Target, a nucleotidyltransferase domain-containing protein from an Actinomycetota bacterium: MKVGEQVKLKKRLFEILSKTYKSNNIFIFGSHAYGKPDVDSDYDIAIIVKKSSLPQYKRSRIGYSKLRGIGLPVELLVFTEDEIKRLKNVKTSLVSTILEKGLRLDR

Starting binder, an 84-residue minibinder: SEERRRLLEEFVRLLREAEHPAEAFQLLLYIQSTGAYRILTEEDLEEIFRLAGEKTKGSPSIYRLEEEQRRRILAAKAAYEAAQ

Folding the sequences together gives this model.
């Protein structure tokens, strides 16, 4: 995928996900943020919402539904602000890595 | 116990129904955050981890996160049992 196409796709991802989750706190992590992605690498996305009535494992389903047809392999993790507060102080946690090395999708 | 068996069956069902690697990984986060590992046996958790690994192996970054998370769950369970 060419660089210009990646920029457009990231912009479209942000537009869809920020509307779906009512949040601008959206990060890319994994190989596309701090690794060496290949052509088949997923875009690993973390979304931070203020609160959720859903258990963690159910939160991403609406996001996948809204991204149908985007033509990009995407994995979505959805955390609440309380979960981020608790987990950011755990050394080596995924959350601390995302906050340190992740790329904000709106930038 | 009946509670243990129902809980195992529920997690197995959720893992089999998961459509994305990230869902399987976040289920492991849920097991830790709720303390479900206190009710489940080590054998139950190994079955859950086997199924989660099958779901996550197609996404290298999520698979690595799942591997790290299963170690955290086992460590938390061991600490819980040592305190009993």
């Amino acid at each position: 995928m060419k660089v210009g196409e990646q920029v457009k796709l990231k912009k479209r991802l942000f537009e869809i996900l920020s509307k779906t989750y009512k949040s601008n706190n959206i990060f890319i992590f994994g190989s596309h943020a701090y690794g060496k992605p290949d052509v088949d690498s997923d875009y690993d996305i973390a979304i931070i919402v203020k609160k959720s009535s859903l258990p963690q494992y159910k939160r991403s389903r609406i996001g996948y539904s809204k991204l149908r047809g985007i033509g990009l392999p995407v994995e979505l993790l959805v955390f609440t602000e309380d979960e981020i507060k608790r987990l950011k102080n755990v050394k080596t946690s995924l959350v601390s890595t995302i906050l340190e090395k992740g790329l904000r999708l709106d930038r | 116990s009946e509670e243990r068996r129902r809980l195992l069956e529920e997690f197995v069902r959720l893992l089999r129904e998961a459509e994305h690697p990230a869902e399987a990984f976040q289920l492991l986060l849920y097991i830790q955050s709720t303390g479900a590992y206190r009710i489940l046996t080590e054998e139950d958790l190994e079955e859950i981890f086997r199924l989660a690994g099958e779901k996550t192996k197609g996404s290298p970054s999520i698979y690595r996160l799942e591997e790290e998370q299963r170690r955290r769950i086992l460590a938390a369970k061991a600490a819980y049992e040592a305190a009993q």

The site on the target spans a helix carrying Y57, R61 and Y64, a strand running through E75, L77 and F79, a loop with D42, and the stretch from L87 to L94. The binder meets it mainly with its second and fourth helices. Every structure and outcome here comes from a computer model, so treat them as plausible but untested predictions.

Q: If the H20E+L27F mutant were built, would we expect it to bind better than the starting design?

A: Probably not; it is predicted to fall far short. The binder's H20, in a loop, rests against target Y64, and L27 on helix 2 rests against target Y57. With both swapped, the model finds no reliable way to dock the binder. A new acid near target E75 or a bulky ring beside Y57 could be responsible.

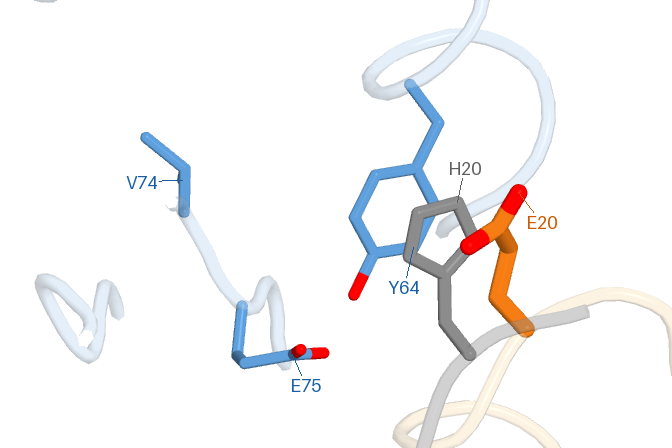
H20E near target Y64, V74 and E75, with the old side chain in gray, the new one in orange and target residues in blue. These views use one predicted model apiece and draw its polar contacts as dashes; the text goes by what most predictions agree on, which may be fewer bonds.

Q: Should F25Y+L29N count as a predicted gain in binding?

A: No, modelled binding is neutral, and the starting design remains the running best. On helix 2, tyrosine keeps the contacts F25 makes with target L77 and L94. N29 trades packing on target F79 for a hydrogen bond to target Q56, while the binder's Y30 loses its own bond to Q56. These changes may cancel out.

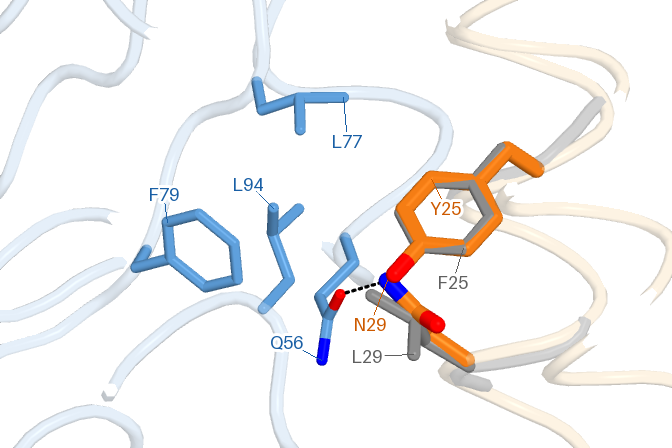
F25Y+L29N with target Q56, L77, F79 and L94.

Q: In the model, does Y30Q+S59L+L65V tighten or loosen the complex?

A: It loosens the modelled complex drastically, leaving no dependable binding position. The swaps remove a helix 2 ring lying on target P55 and Y57, remove a loop hydroxyl bonded to target D42, and shorten a helix 4 side chain touching target L94. With three contact points altered at once, none can be singled out.

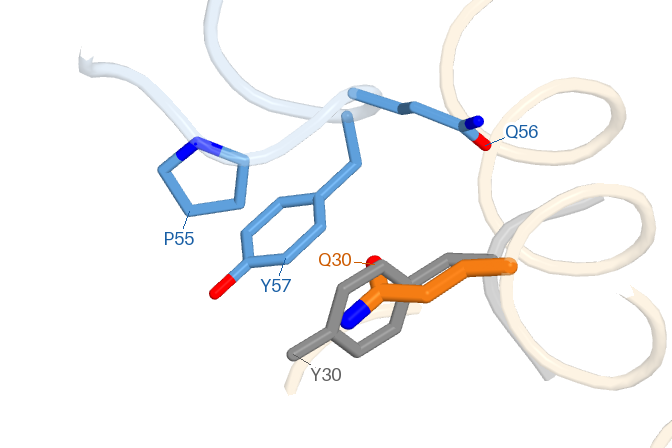
Y30Q with target P55, Q56 and Y57.

Q: What's the predicted binding outcome of H20W+L27W?

A: A large reduction. Tryptophans replace the binder residues facing target Y64 and Y57, and the model cannot settle on a complex. Both mutants with an aromatic at binder position 27 fare badly, hinting at limited room, though both also change H20.

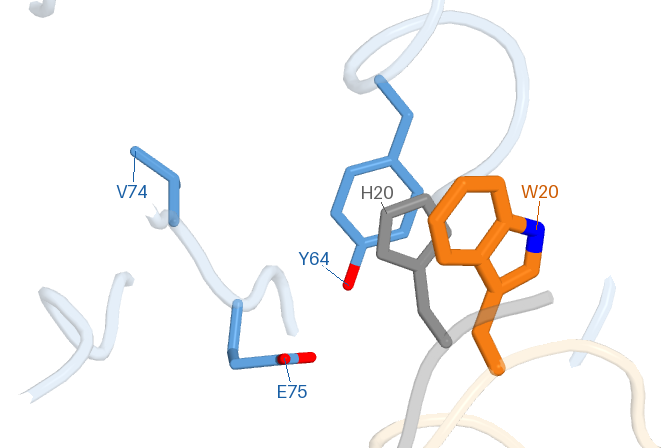
H20W with target Y64, V74 and E75.

Q: Pick the word for the modelled binding of A22L+I62L: stronger or weaker?

A: Weaker, by a wide predicted margin, with no convincing docked structure. The binder's A22 and I62 both touch target E75, and A22 is close enough to bond to it through the backbone. Leucine may be too large for that close approach, though the altered branching at position 62 could also matter.

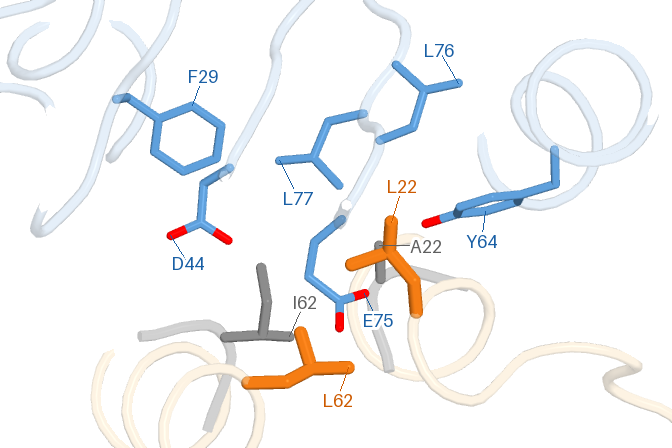
A22L+I62L with target F29, D44, Y64, E75, L76 and L77.

Q: Would we expect P21A+A75E to outbind the running best?

A: Most likely, yes, by a large predicted margin, and it becomes the running best. The binder's P21, at the start of helix 2, only leans on target E75. Alanine has the backbone NH that proline lacks, and it now hydrogen-bonds to that glutamate, a plausible source of the gain.

Binder position 75, on helix 4, makes no lasting target contact before or after. Elsewhere, the binder's I62 reaches target F29, and R72 loses its bond to the backbone of target T92.

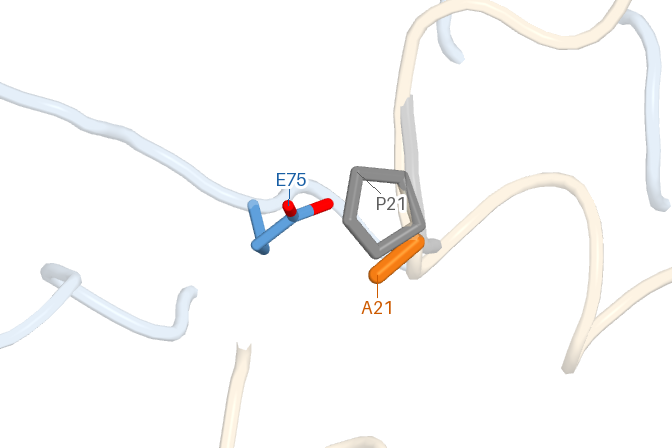
P21A with target E75.

Q: Is A22G+L27M+S61A a gain-of-binding mutant in the model?

A: Yes, it gains predicted binding, and all three swaps carry forward. G22 gives up side-chain packing but keeps its backbone bond to target E75, and M27 still lies against target Y57. On helix 4, A61 exchanges a hydrogen bond to target D44 for nonpolar contact with target F29, while the binder's F25 picks up target F79. Smaller side chains may let the binder sit more snugly.

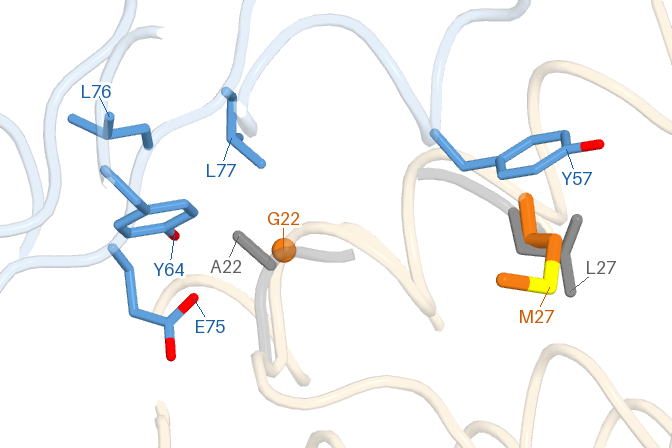
A22G+L27M with target Y57, Y64, E75, L76 and L77.

Q: Does L14I+E23K make the modelled complex tighter or looser?

A: Neither; predicted binding holds level, and the running best stays. On helix 1, isoleucine touches target Y57 just as leucine does. The binder's E23 by now only grazes the target, having lost its starting salt bridge to R61, which may explain why reversing its charge is tolerated. K23 lies against target Y57.

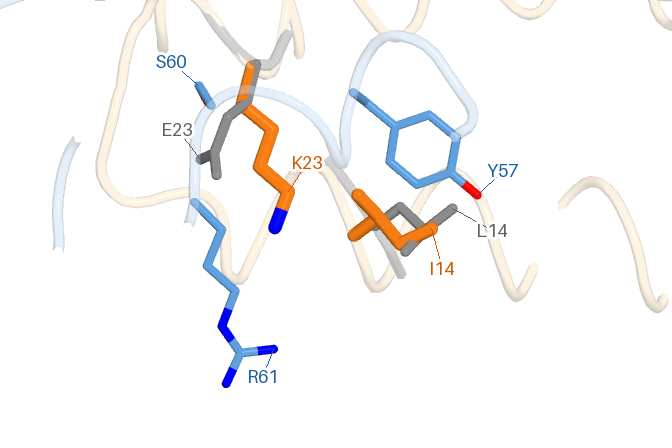
L14I+E23K with target Y57, S60 and R61.

Q: What does the model predict for binding with Q26M+Y30A+S33D?

A: No meaningful shift, so it is not kept. On helix 2, M26 preserves packing on target Q56, Y57 and L77 but loses the bond to the V78 backbone, and A30 gives up nearly all the tyrosine's contacts. D33 still bonds to target Q56 and adds a salt bridge to R86, though it sits near the like-charged E83. That bridge, and a restored one from binder E23 to target R61, may offset the losses.

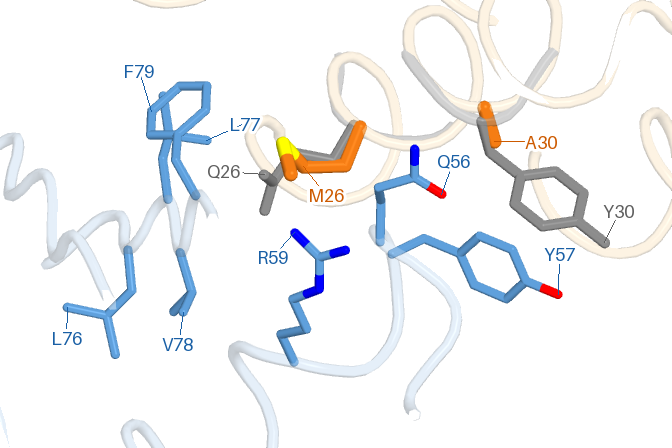
Q26M+Y30A with target Q56, Y57, L77, V78 and F79.

Q: Stronger or weaker: which describes predicted binding for A61K+L65F?

A: Weaker in the model, so it is dropped. Both helix 4 positions lose touch with target F29: K61 meets target G30 and S31 instead, and F65 lies along T92, S93, L94 and T97. The binder's A21 loses its bond to target E75, and F25 leaves target L77 and F79. The larger side chains seem to nudge the binder out of its seat.

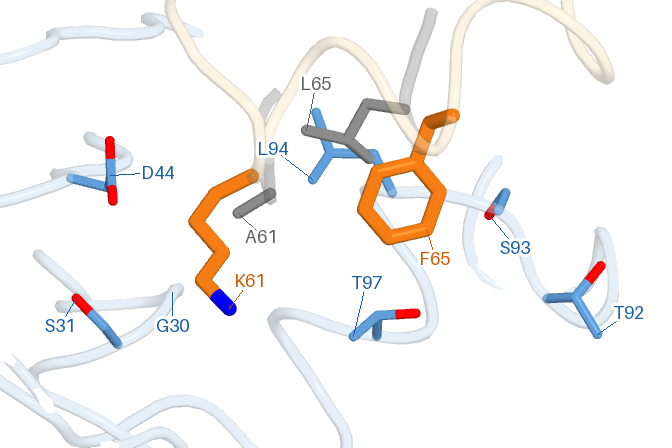
A61K+L65F with target G30, S31, D44, T92, S93, L94 and T97.

Q: If E23R+Q26K were made, would it be expected to beat the running best?

A: Probably not; its predicted binding is far poorer. The binder docks differently, with R23 forming a salt bridge to target E75 and K26 one to target D44. Lost are Q26's packing on target Q56, Y57 and L77 and its bond to the V78 backbone. Since lysine at 23 is tolerated, a charge at the closely packed position 26 is the likelier cause.

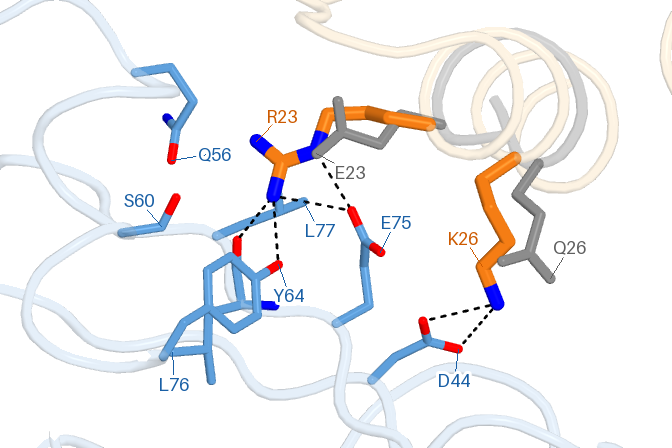
E23R+Q26K, with the old binder laid onto the new pose, near target D44, Q56, E75 and L77.

Q: Does L14Y+A21K+E68M qualify as a predicted gain in binding?

A: No, it loses a great deal of modelled binding. Y14 extends from target Y57 to K58 and R61, adding hydrogen bonds, and K21 adds salt bridges to target D42 and E75. However, M68 on helix 4 gives up the glutamate's hold on target S93 and L94, and the binder's F25, L29 and A61 each lose a packing partner. The new contacts apparently cannot make up for that.

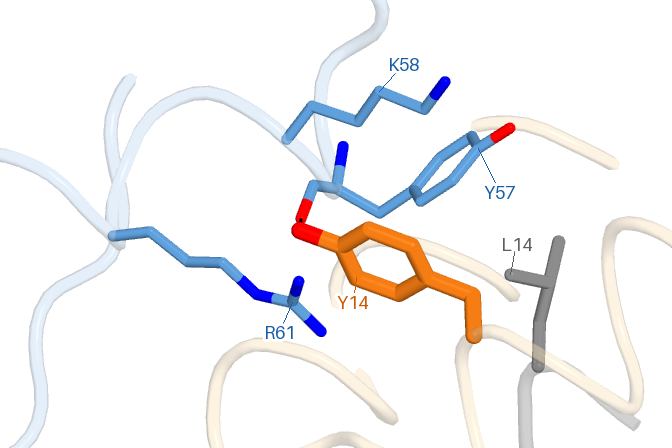
L14Y with target Y57, K58 and R61.

Q: In the model, does Q69M+R72N tighten or loosen the complex?

A: It tightens the modelled complex and becomes the running best. Neither helix 4 position does much directly: 69 has no steady contact, and 72 only brushes the target around V90, before and after. The effect may be indirect, as the binder's E68 shifts its hydrogen bonding from target L94 to S93, and F25 trades target F79 for L94.

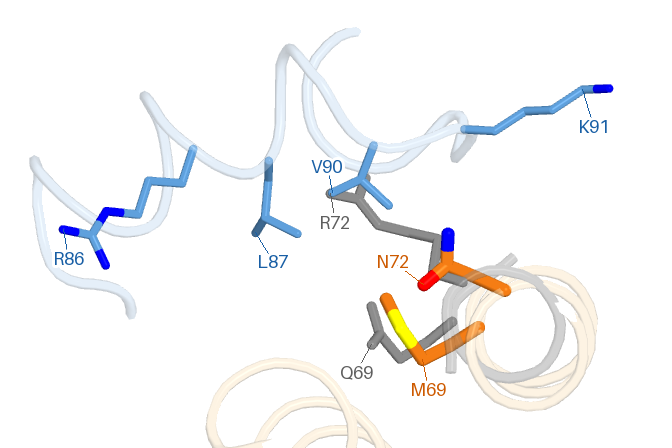
Q69M+R72N with target R86, L87, V90 and K91.

Q: What's the predicted effect of Q26F+E68K+N72W on binding?

A: A reduction, and the running best stands. F26 spreads onto target V78 and F79, and W72 covers target L87, V90, K91 and L94. But F26 cannot bond to the V78 backbone, K68 keeps only the backbone bond to target S93, and the binder's L29 loses target F79 and L87. The added bulk may displace contacts that fit better.

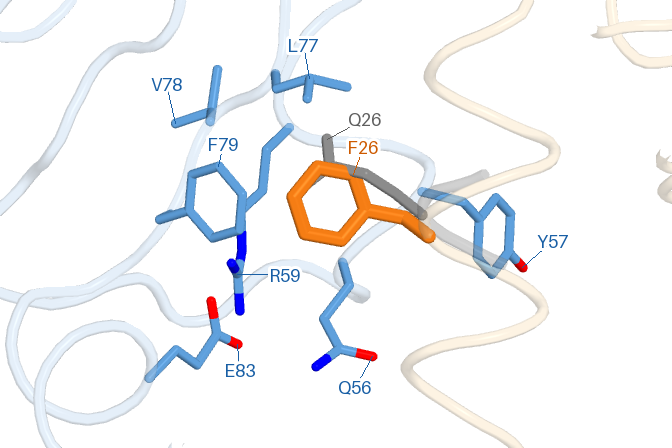
Q26F with target Q56, Y57, L77, V78 and F79.

Q: Is H20Y+L29V predicted to bind more strongly or more weakly?

A: Neither; it is about equal in the model and is not kept. Y20 holds on to target Y64 and also touches E75, so this spot can take a ring larger than histidine. The shorter V29 keeps target Q56 and L87 but no longer reaches F79.

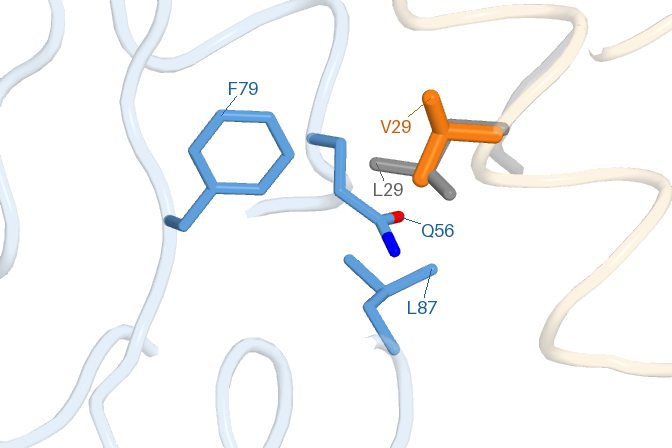
L29V with target Q56, F79 and L87.

Q: Would H20S+S59R be expected to bind better than the running best?

A: Probably not; it falls short in the model. S20 hydrogen-bonds to target Y64, and R59 replaces serine's bond to target D42 with salt bridges to D42 and D44. These look favorable, so they don't explain the decline. The binder's L29 does slip off target Q56 and L87, which may signal a poorer overall fit.

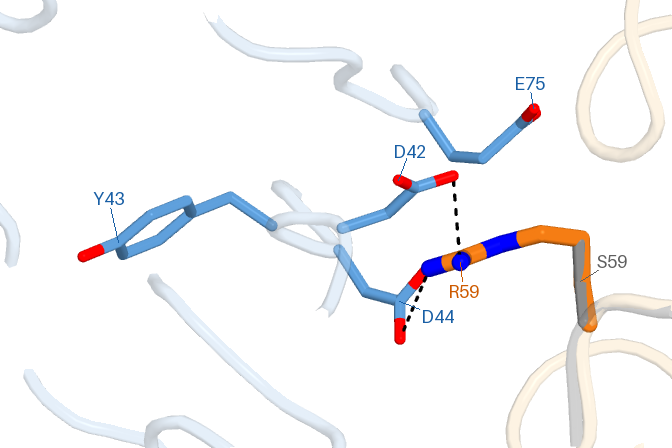
S59R with target D42, Y43, D44 and E75.

Q: Should M27L+N72H+E75A be called a predicted gain in binding?

A: No, modelled binding is neutral, and the running best stays. L27 meets target Y57 as methionine does, H72 rests on target V90, and binder position 75 remains out of contact. Two of these swaps undo earlier ones at no apparent cost, suggesting that the earlier gains owe more to P21A and to A22G or S61A.

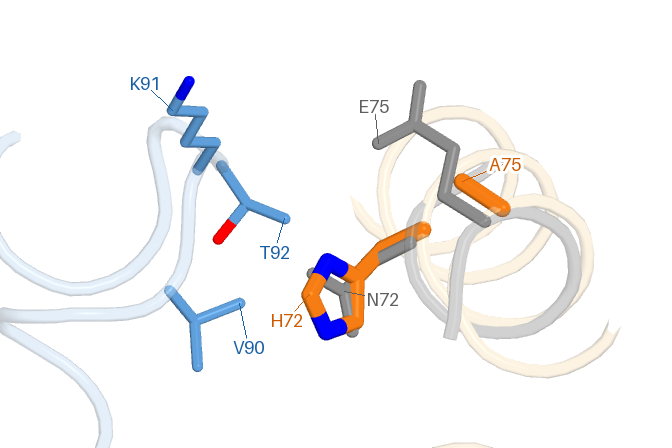
N72H+E75A with target V90, K91 and T92.

Q: Does E23M+L29V tighten or loosen the modelled complex?

A: Neither; predicted binding is essentially unchanged, so it is not adopted. M23 finds target Y64, while V29 keeps only target Q56 and loses F79 and L87. Either the changes balance or both positions are forgiving.

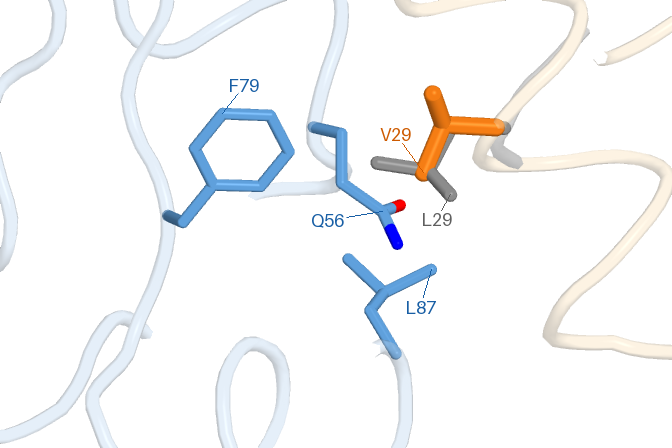
L29V with target Q56, F79 and L87.

Q: What binding outcome is predicted for L14D+H20L+L29H?

A: A large reduction, with no trustworthy docked arrangement. The swaps put an acid where the binder touches target Y57, remove the ring facing target Y64, and bring a polar ring to the patch around target F79 and L87. Any of them could be responsible.

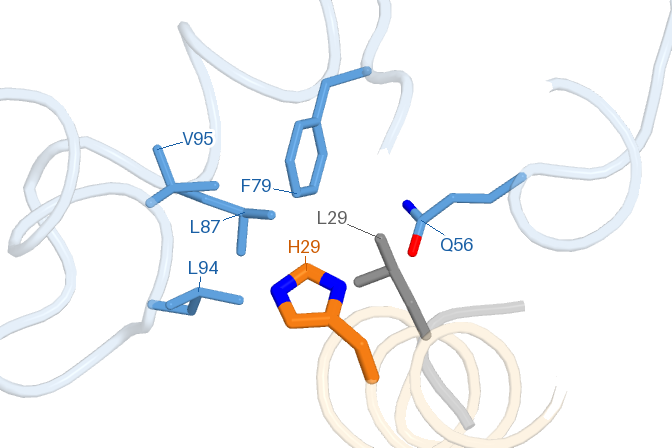
L29H with target Q56, F79, L87, L94 and V95.

The best design overall carries P21A+A22G+L27M+S61A+Q69M+R72N+A75E. It has a confidently modelled interface and is predicted to bind far better than the start.

Final binder: SEERRRLLEEFVRLLREAEHAGEAFQMLLYIQSTGAYRILTEEDLEEIFRLAGEKTKGSPAIYRLEEEMRRNILEAKAAYEAAQ

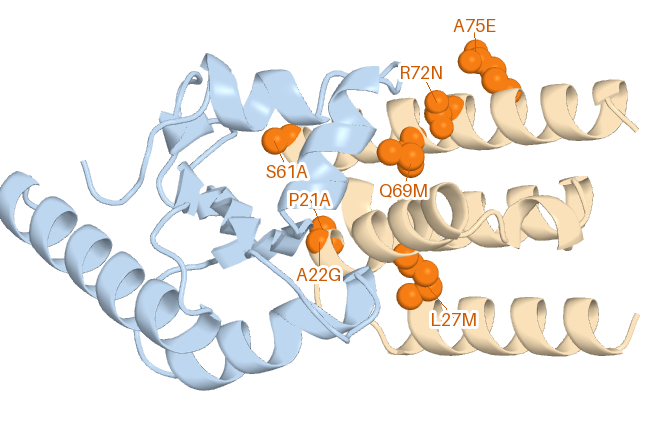
The whole final complex, with the target in pale blue, the binder in pale orange and side chains that differ from the start as orange spheres.

So what does this target want? The predictions favor small residues at binder positions 21 and 22, with backbone NH groups free to bond to target E75. They favor moderately sized nonpolar side chains on target Y57, leucine or isoleucine at 14 and leucine or methionine at 27, and a histidine or tyrosine at 20 against target Y64. An aromatic at 25 covers target L77 and L94, and an uncharged, flexible glutamine or methionine at 26 fits among target Q56, Y57 and L77.

Around helix 4, the predictions favor keeping A61, I62 and L65 compact against target F29 and L94, with S59 bonded to target D42 and E68 to target T92 and S93. Binder positions 23, 29 and 75 allow more variety.

The model tends to disfavor extra bulk at 22, 27, 61 or 65, charge at 14 or 26, and long basic side chains reaching for the target's D42, D44 and E75. Every mutant combines several swaps, so these warnings are inferences, but added contacts repeatedly fail to raise predicted binding when the existing packing is disturbed.